# Fitting a minibinder to a glycosyl hydrolase surface

The surface this binder covers is made largely of loops, with prolines, a methionine and several aromatic rings lying beside an acidic patch. It belongs to a glycosyl hydrolase family 31 C-terminal domain-containing protein from Actinomycetes. All structures and binding effects described here are inferred by computation, not observed in experiments.

Target sequence: MTGGPNEVWSYGEEAYGILQDHLLLRERLRPYLTQLSEDAHRTGAPPMRPLLFDFPDDEHAWTVDDQFLLGPDLLVAPVYEAGARTRRVYLPSGARWLDPATGRVTEGGTTLEADAPLERVPVFVREGADIAPLLH

Starting minibinder, 63 residues: MTTKEKMKRVNRKMAKAFVELQELKKKGYSKESKEYQAVVKKMAEYNDEMPQIMIENPHEFFN

This is the structural model for those sequences.
Amino acid sequence: MTGGPNEVWSYGEEAYGILQDHLLLRERLRPYLTQLSEDAHRTGAPPMRPLLFDFPDDEHAWTVDDQFLLGPDLLVAPVYEAGARTRRVYLPSGARWLDPATGRVTEGGTTLEADAPLERVPVFVREGADIAPLLH
Amino acid sequence: MTTKEKMKRVNRKMAKAFVELQELKKKGYSKESKEYQAVVKKMAEYNDEMPQIMIENPHEFFN
Repeated sequence: MTGGPNEVWSYGEEAYGILQDHLLLRERLRPYLTQLSEDAHRTGAPPMRPLLFDFPDDEHAWTVDDQFLLGPDLLVAPVYEAGARTRRVYLPSGARWLDPATGRVTEGGTTLEADAPLERVPVFVREGADIAPLLH
Repeated sequence: MTTKEKMKRVNRKMAKAFVELQELKKKGYSKESKEYQAVVKKMAEYNDEMPQIMIENPHEFFN
């Protein structure tokens, strides 16, 4: 087996810190990232993963490859277009999704136009997740 | 290759590995089997690729 517990965690530790800083969620995300590290050690589950990982029954989620999950509860949609202030975001079916910037909750199985202010990436939180109360 | 193309590629590779793992589980392979562990190894290698793309191109993710 490649990557013992410390090696698996170190694969993404720097990137997770950068993501935290840019999402303006850094203090509130720390316990969640710790849990993802423990899950990676215990089960091998990658912290950053395709949407189908946690939403295998959503056929549309299988085709979405420009978004990723950070753990089971945090959906991240990078803005690749320089200067863009919005991007389309698919929210997987089977969950409701909280936009922490607005407090709005949206039923999954839909695509919406998400605000993407400078220095921010669109992020959505699975409603009912342990981290959801930490993000308001 | 653009940052978007790199992310799409690694996302697809990870998805393929996940499907392989599910197929092995359906066939009754144990987690200790060579077949299962080979797929776990691939997933671990792809797991490093995703965050490395972000580290190398932070402005494209957080502009």

The binder's first helix runs past target Y80, D65, P50 and W62. Its second lies against target P46 and M48, and its third brings two phenylalanines to the interface.

Each design edits the parent, meaning the best design so far. Target residues are always labelled as such, and all others belong to the binder.

## 1. What does R12V do in the first helix?

It comes out far behind in the prediction. R12 forms a salt bridge with target D65, which the short, uncharged valine cannot make. Losing that charge pair may be the cause, but the edited binder cannot be placed reliably, so its contacts are unknown.

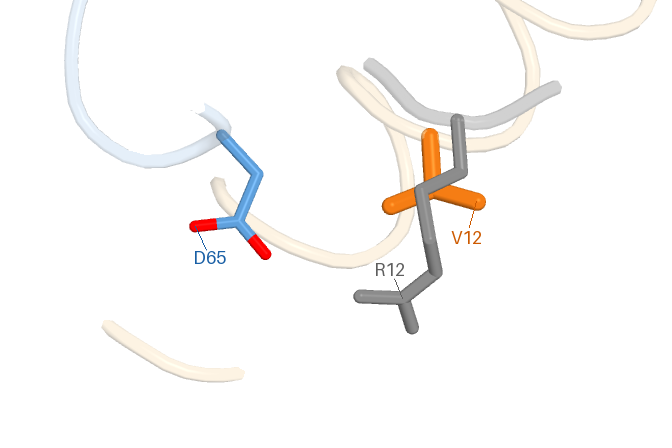
R12V beside target D65, with the old side chain gray, the new one orange and the target blue. Dashes in these pictures mark polar contacts in a single prediction; some don't hold up in repeat predictions, and the text doesn't count them.

## 2. How do T3V and E56D fare together?

Predicted affinity is about the same, and the parent stays. Early in the first helix, threonine and the similarly sized valine both just graze target Y80. In the second helix, neither acid at position 56 makes a lasting contact.

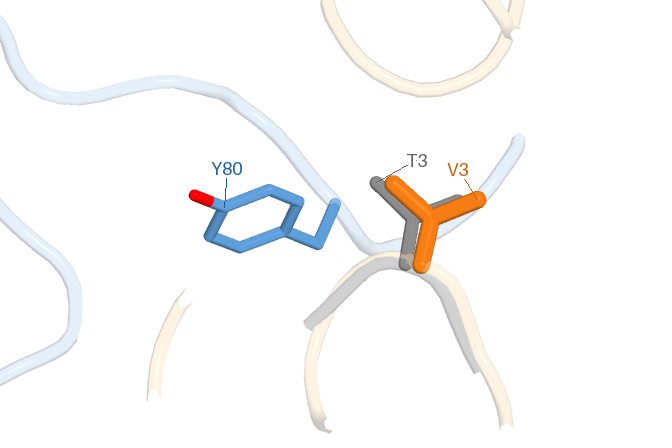
T3V next to target Y80.

## 3. What happens with N47H in the second helix?

The design is predicted to bind more tightly. Asparagine rests against target P46 alone, while histidine also reaches target P47 and M48 and hydrogen-bonds to the latter's backbone. A flat ring with polar nitrogens seems to suit a loop offering both nonpolar surface and backbone partners. N47H is carried forward.

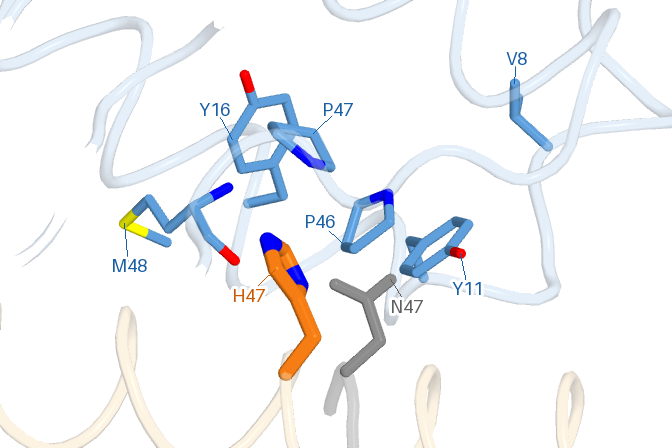
N47H among target P46, P47 and M48.

## 4. How does K4F affect the first helix?

Predicted affinity is lower. In the parent, K4 lies against target Y80 and pairs with target E81. Phenylalanine touches target Y80 and D66 but cannot form a salt bridge, and the one between K8 and target D65 also disappears. This acidic area probably favors a positive charge.

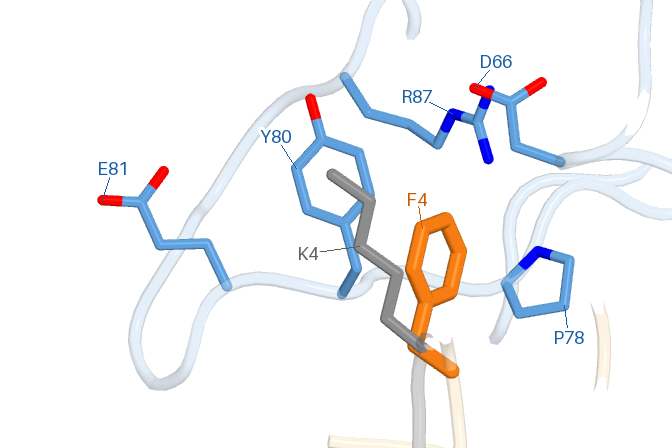
K4F near target D66, Y80 and E81.

## 5. What comes of D48Q in the second helix?

The modelled interface deteriorates. Aspartate touches target Y11, and glutamine keeps that contact while adding packing and a backbone hydrogen bond at target V8. The contacts do not explain the decline, a reminder that an extra hydrogen bond need not help.

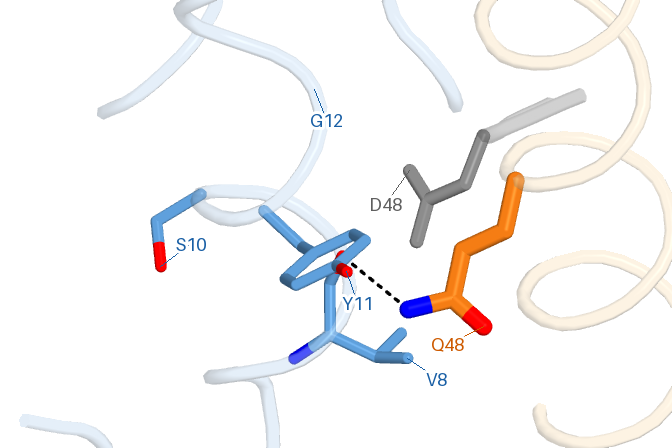
D48Q with target V8 and Y11.

## 6. Does I55F change things late in the second helix?

The prediction is essentially level, so the edit is not kept. Isoleucine only brushes target A15 and I18. The larger ring settles against target Y11, E14 and I18, and P51 also meets target Y11, yet this added packing brings no clear benefit.

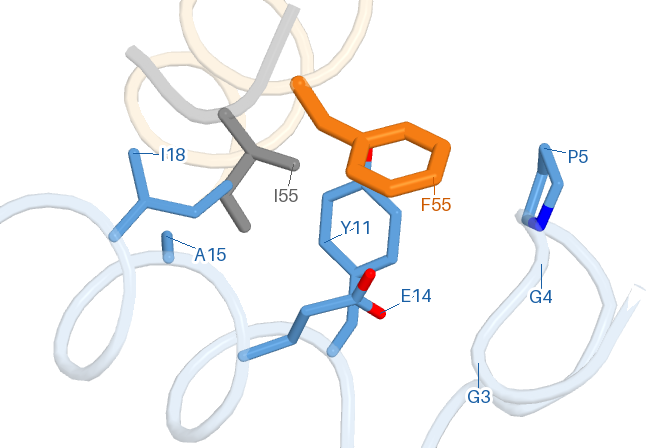
I55F alongside target Y11, E14 and I18.

## 7. What does M50L do in the second helix?

This design is predicted to bind more weakly. Methionine spans target M48 and F68, whereas leucine retains only target M48, perhaps because its branched side chain has less reach. The salt bridge from K4 to target E81 is lost too.

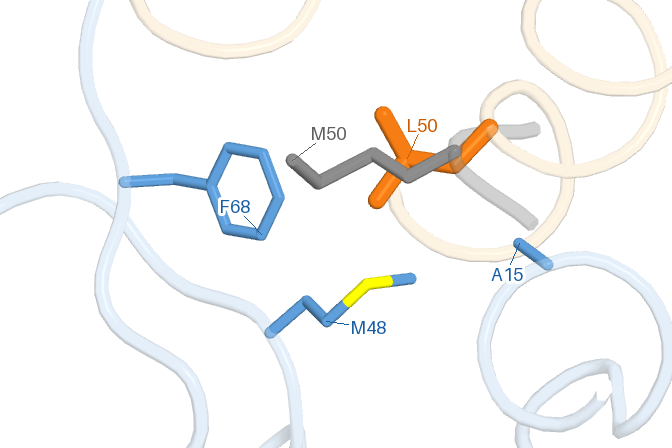
M50L facing target M48 and F68.

## 8. What does M50F do at the same position?

It comes out ahead in the prediction and joins N47H in the parent. Like methionine, phenylalanine contacts target M48 and F68, and its rigid ring may fill the space more snugly.

Changes elsewhere could contribute: M14 gains target F53, F18 gains target W62, and E60 forms a backbone-to-backbone hydrogen bond with target V79. Some contacts go, including K4's salt bridge, so that bridge appears dispensable.

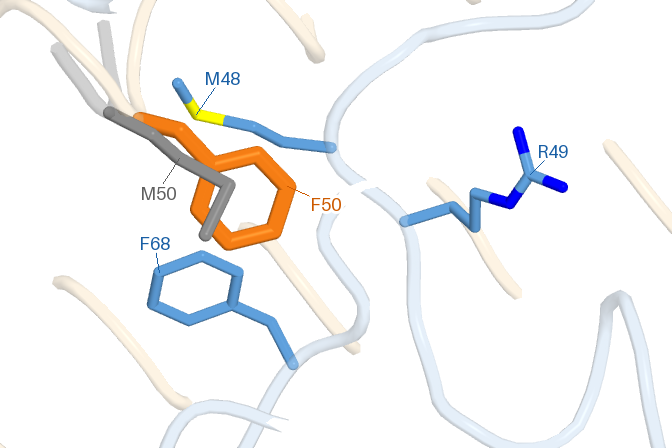
M50F with target M48, R49 and F68.

## 9. How does T3L fare near the binder's start?

Predicted affinity falls. Both side chains lean on target Y80, but with leucine, E60 loses target V79 and Y80, and F18 loses target W62. Since the smaller valine is tolerated in design 2, leucine's extra bulk may be nudging the binder.

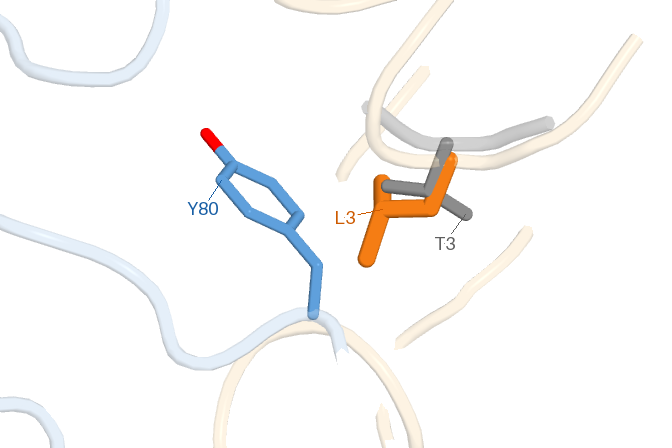
T3L beside target Y80.

## 10. What follows from M43F in the second helix?

The modelled interface deteriorates sharply. Phenylalanine meets target P46 and F53, just as methionine does, but in the first helix T3, M14 and F18 each lose a contact. The ring may be too bulky or stiff here to let both helices sit as before.

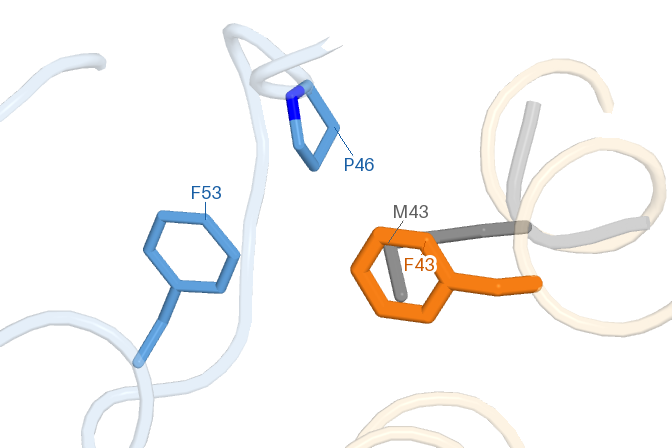
M43F against target P46 and F53.

## 11. What is the effect of M54K in the second helix?

The binder is expected to bind more weakly. M54 nestles against target L19 and M48, while lysine finds no stable partner and the binder shifts position. A charged tip is probably a poor match for this nonpolar patch.

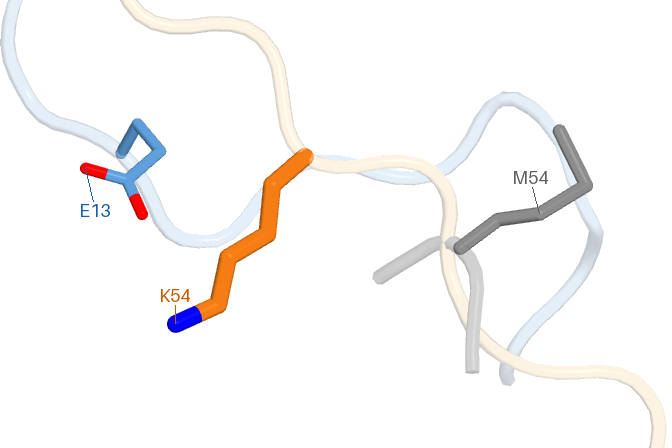
M54K near target E13, with the old binder overlaid on the new pose.

## 12. Where does F50V leave the design?

It falls far behind in the prediction. Valine keeps phenylalanine's contact with target M48 but loses target F68, and N11 and M14 shed contacts as well. As with leucine in design 7, the side chain seems too short to span both partners.

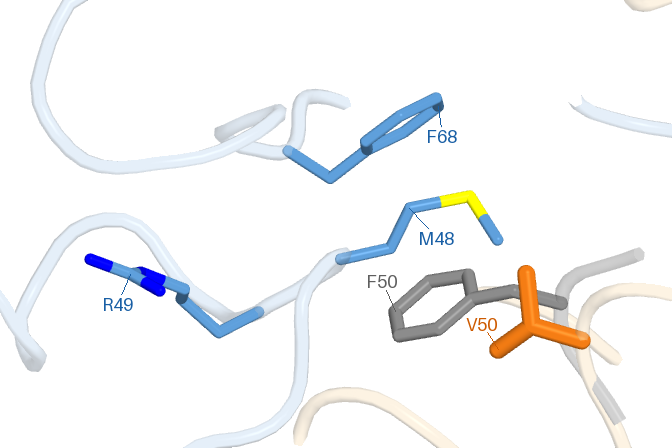
F50V near target M48, R49 and F68.

## 13. How does M54L compare with the parent?

Predicted affinity is much lower. Leucine stays on target L19 but exchanges target M48 for target A15, and the contacts that M14, F18 and E60 gain in design 8 disappear. Hydrophobicity alone seems insufficient here, and methionine's length and flexibility may matter.

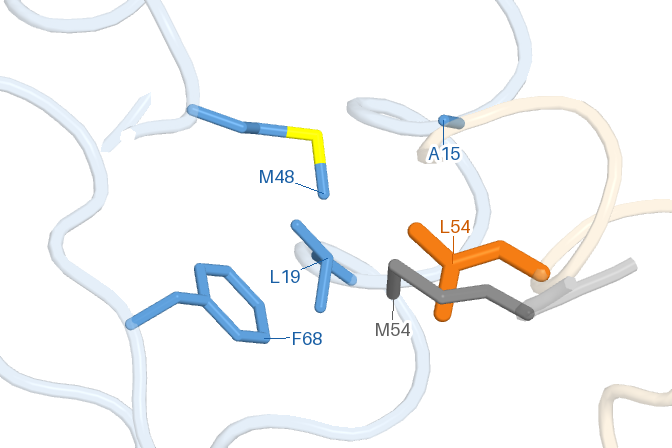
M54L among target A15, L19, M48 and F68.

## 14. What does A44V do in the second helix?

Predicted binding hardly changes, and the parent is retained. Alanine touches target V8 and W9, whereas valine touches target Y11. At the binder's tail, N63 moves a hydrogen bond from the backbone of target A116 to that of target L118. These exchanges appear to balance out.

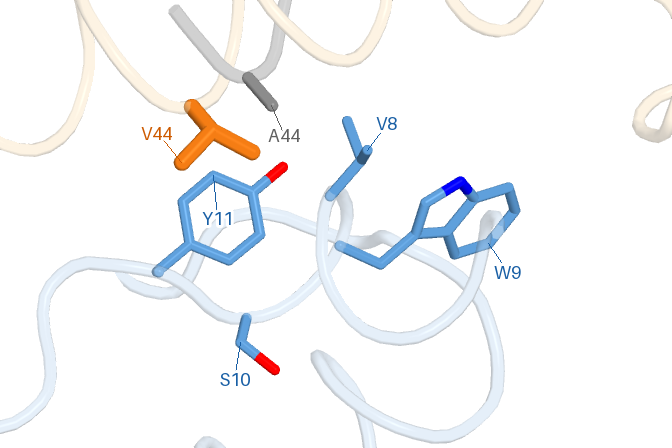
A44V beside target V8, W9 and Y11.

## 15. How does Q52K play out in the second helix?

It comes out behind in the prediction. Glutamine only skims target Y11, and lysine lies more fully against it. Meanwhile, E60 loses its hydrogen bond to target V79 and its contact with target Y80, which may outweigh the local gain.

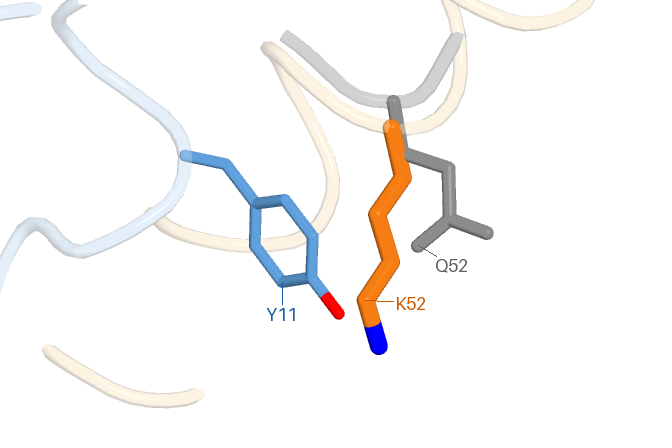
Q52K next to target Y11.

## 16. What happens with F50W?

Predicted affinity holds about steady, so phenylalanine stays. Tryptophan keeps target M48 and F68 and extends to target R49 and P50, but N11 loses its hydrogen bond to the backbone of target D65. There seems to be room for a larger ring, though no net reward.

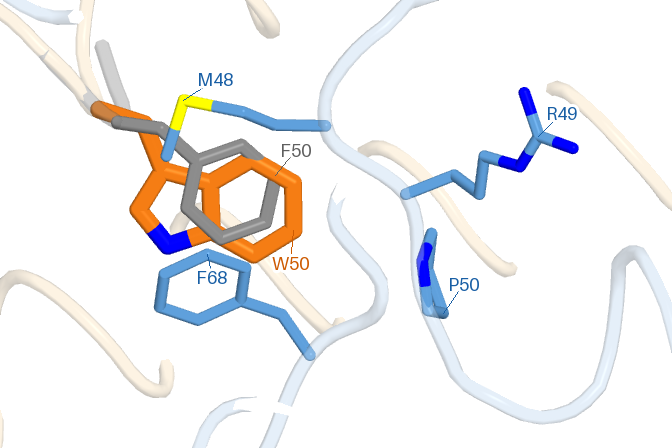
F50W with target M48, R49, P50 and F68.

## 17. How does M43I fare?

The design is predicted to bind more weakly. Isoleucine keeps methionine's contact with target P46 but no longer reaches target F53. Together with design 10, this suggests that position 43 needs both reach and a slender shape.

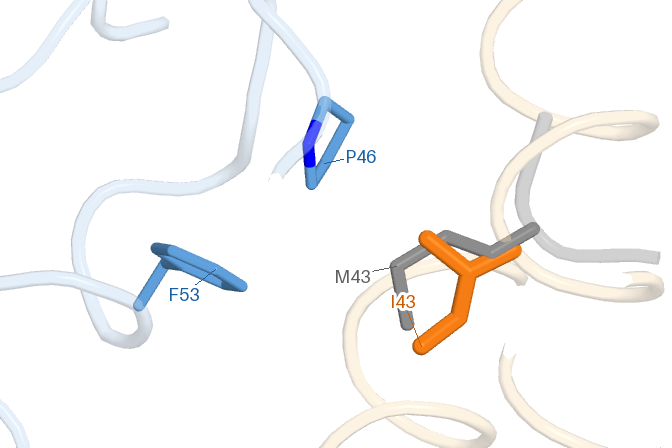
M43I near target P46 and F53.

## 18. What do N11Q and P51E do together?

The modelled interface improves, and both edits enter the parent. In the first helix, glutamine preserves asparagine's packing against target P50 and D65 and its hydrogen bonds to the backbone of target D65 and Q67. In the second, P51 touches target Y11 and A15, while glutamate lies against target M48.

Both new residues generally suit a helix interior better than those they replace, which could help. Neither edit is tested alone, so the credit cannot be divided.

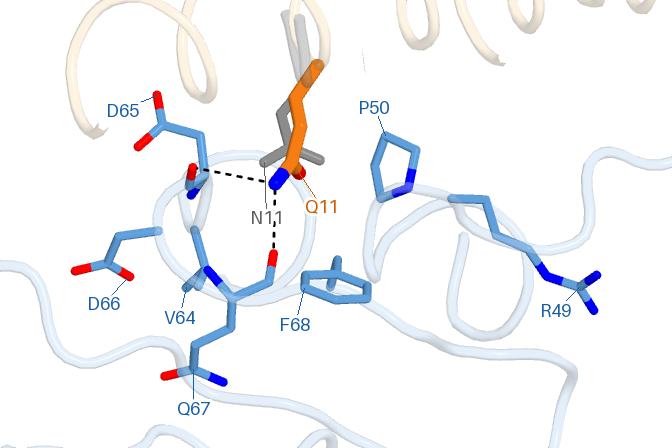
N11Q beside target P50, D65 and Q67.

## 19. What does M14W do in the first helix?

It comes out far behind in the prediction. M14 sits among target P46, R49, P50 and F53, and with tryptophan no dependable arrangement of the complex emerges. The large double ring plausibly overfills a space that methionine fits.

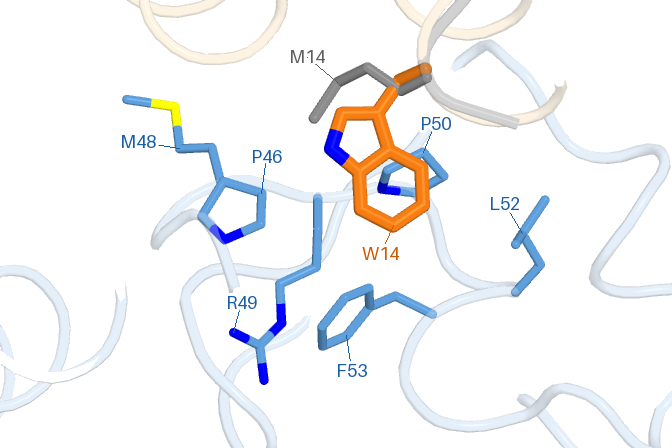
M14W among target P46, R49, P50 and F53.

## What this target wants from a binder

Design 18 is the best overall, carrying N11Q, N47H, M50F and P51E. It comes out far ahead of the start in the prediction, with a confidently modelled interface.

Final sequence: MTTKEKMKRVQRKMAKAFVELQELKKKGYSKESKEYQAVVKKMAEYHDEFEQIMIENPHEFFN

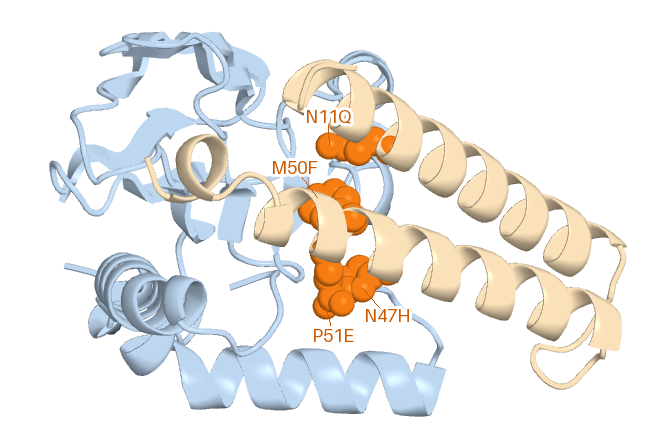
The final complex, with the target pale blue, the binder pale orange and side chains that differ from the start as orange spheres.

In the second helix, the predictions favor side chains fitted around target P46, M48 and F68. Histidine at 47 combines packing with a backbone hydrogen bond. Position 50 does best with an aromatic ring spanning target M48 and F68, with phenylalanine and tryptophan about equal. Methionine beats every replacement tried at 43 and 54.

In the first helix, they favor methionine at 14, with F18 alongside covering target L52, F53 and W62. Q11, which hydrogen-bonds to the target backbone, is supported together with E51. The positive residues K4 and R12 fare better than the hydrophobic replacements tried, although neither retains a salt bridge in the final model. At the binder's far end, F61 adds packing, and E60 and N63 add hydrogen bonds to the target backbone.

The predictions argue against shorter aliphatic side chains at 50, bulky rings at 14 or 43, branched substitutes at 43 or 54, and lysine at 54. They also give little reason to chase extra contact around target Y11, where edits at 44, 48, 52 and 55 leave predicted affinity unchanged or lower.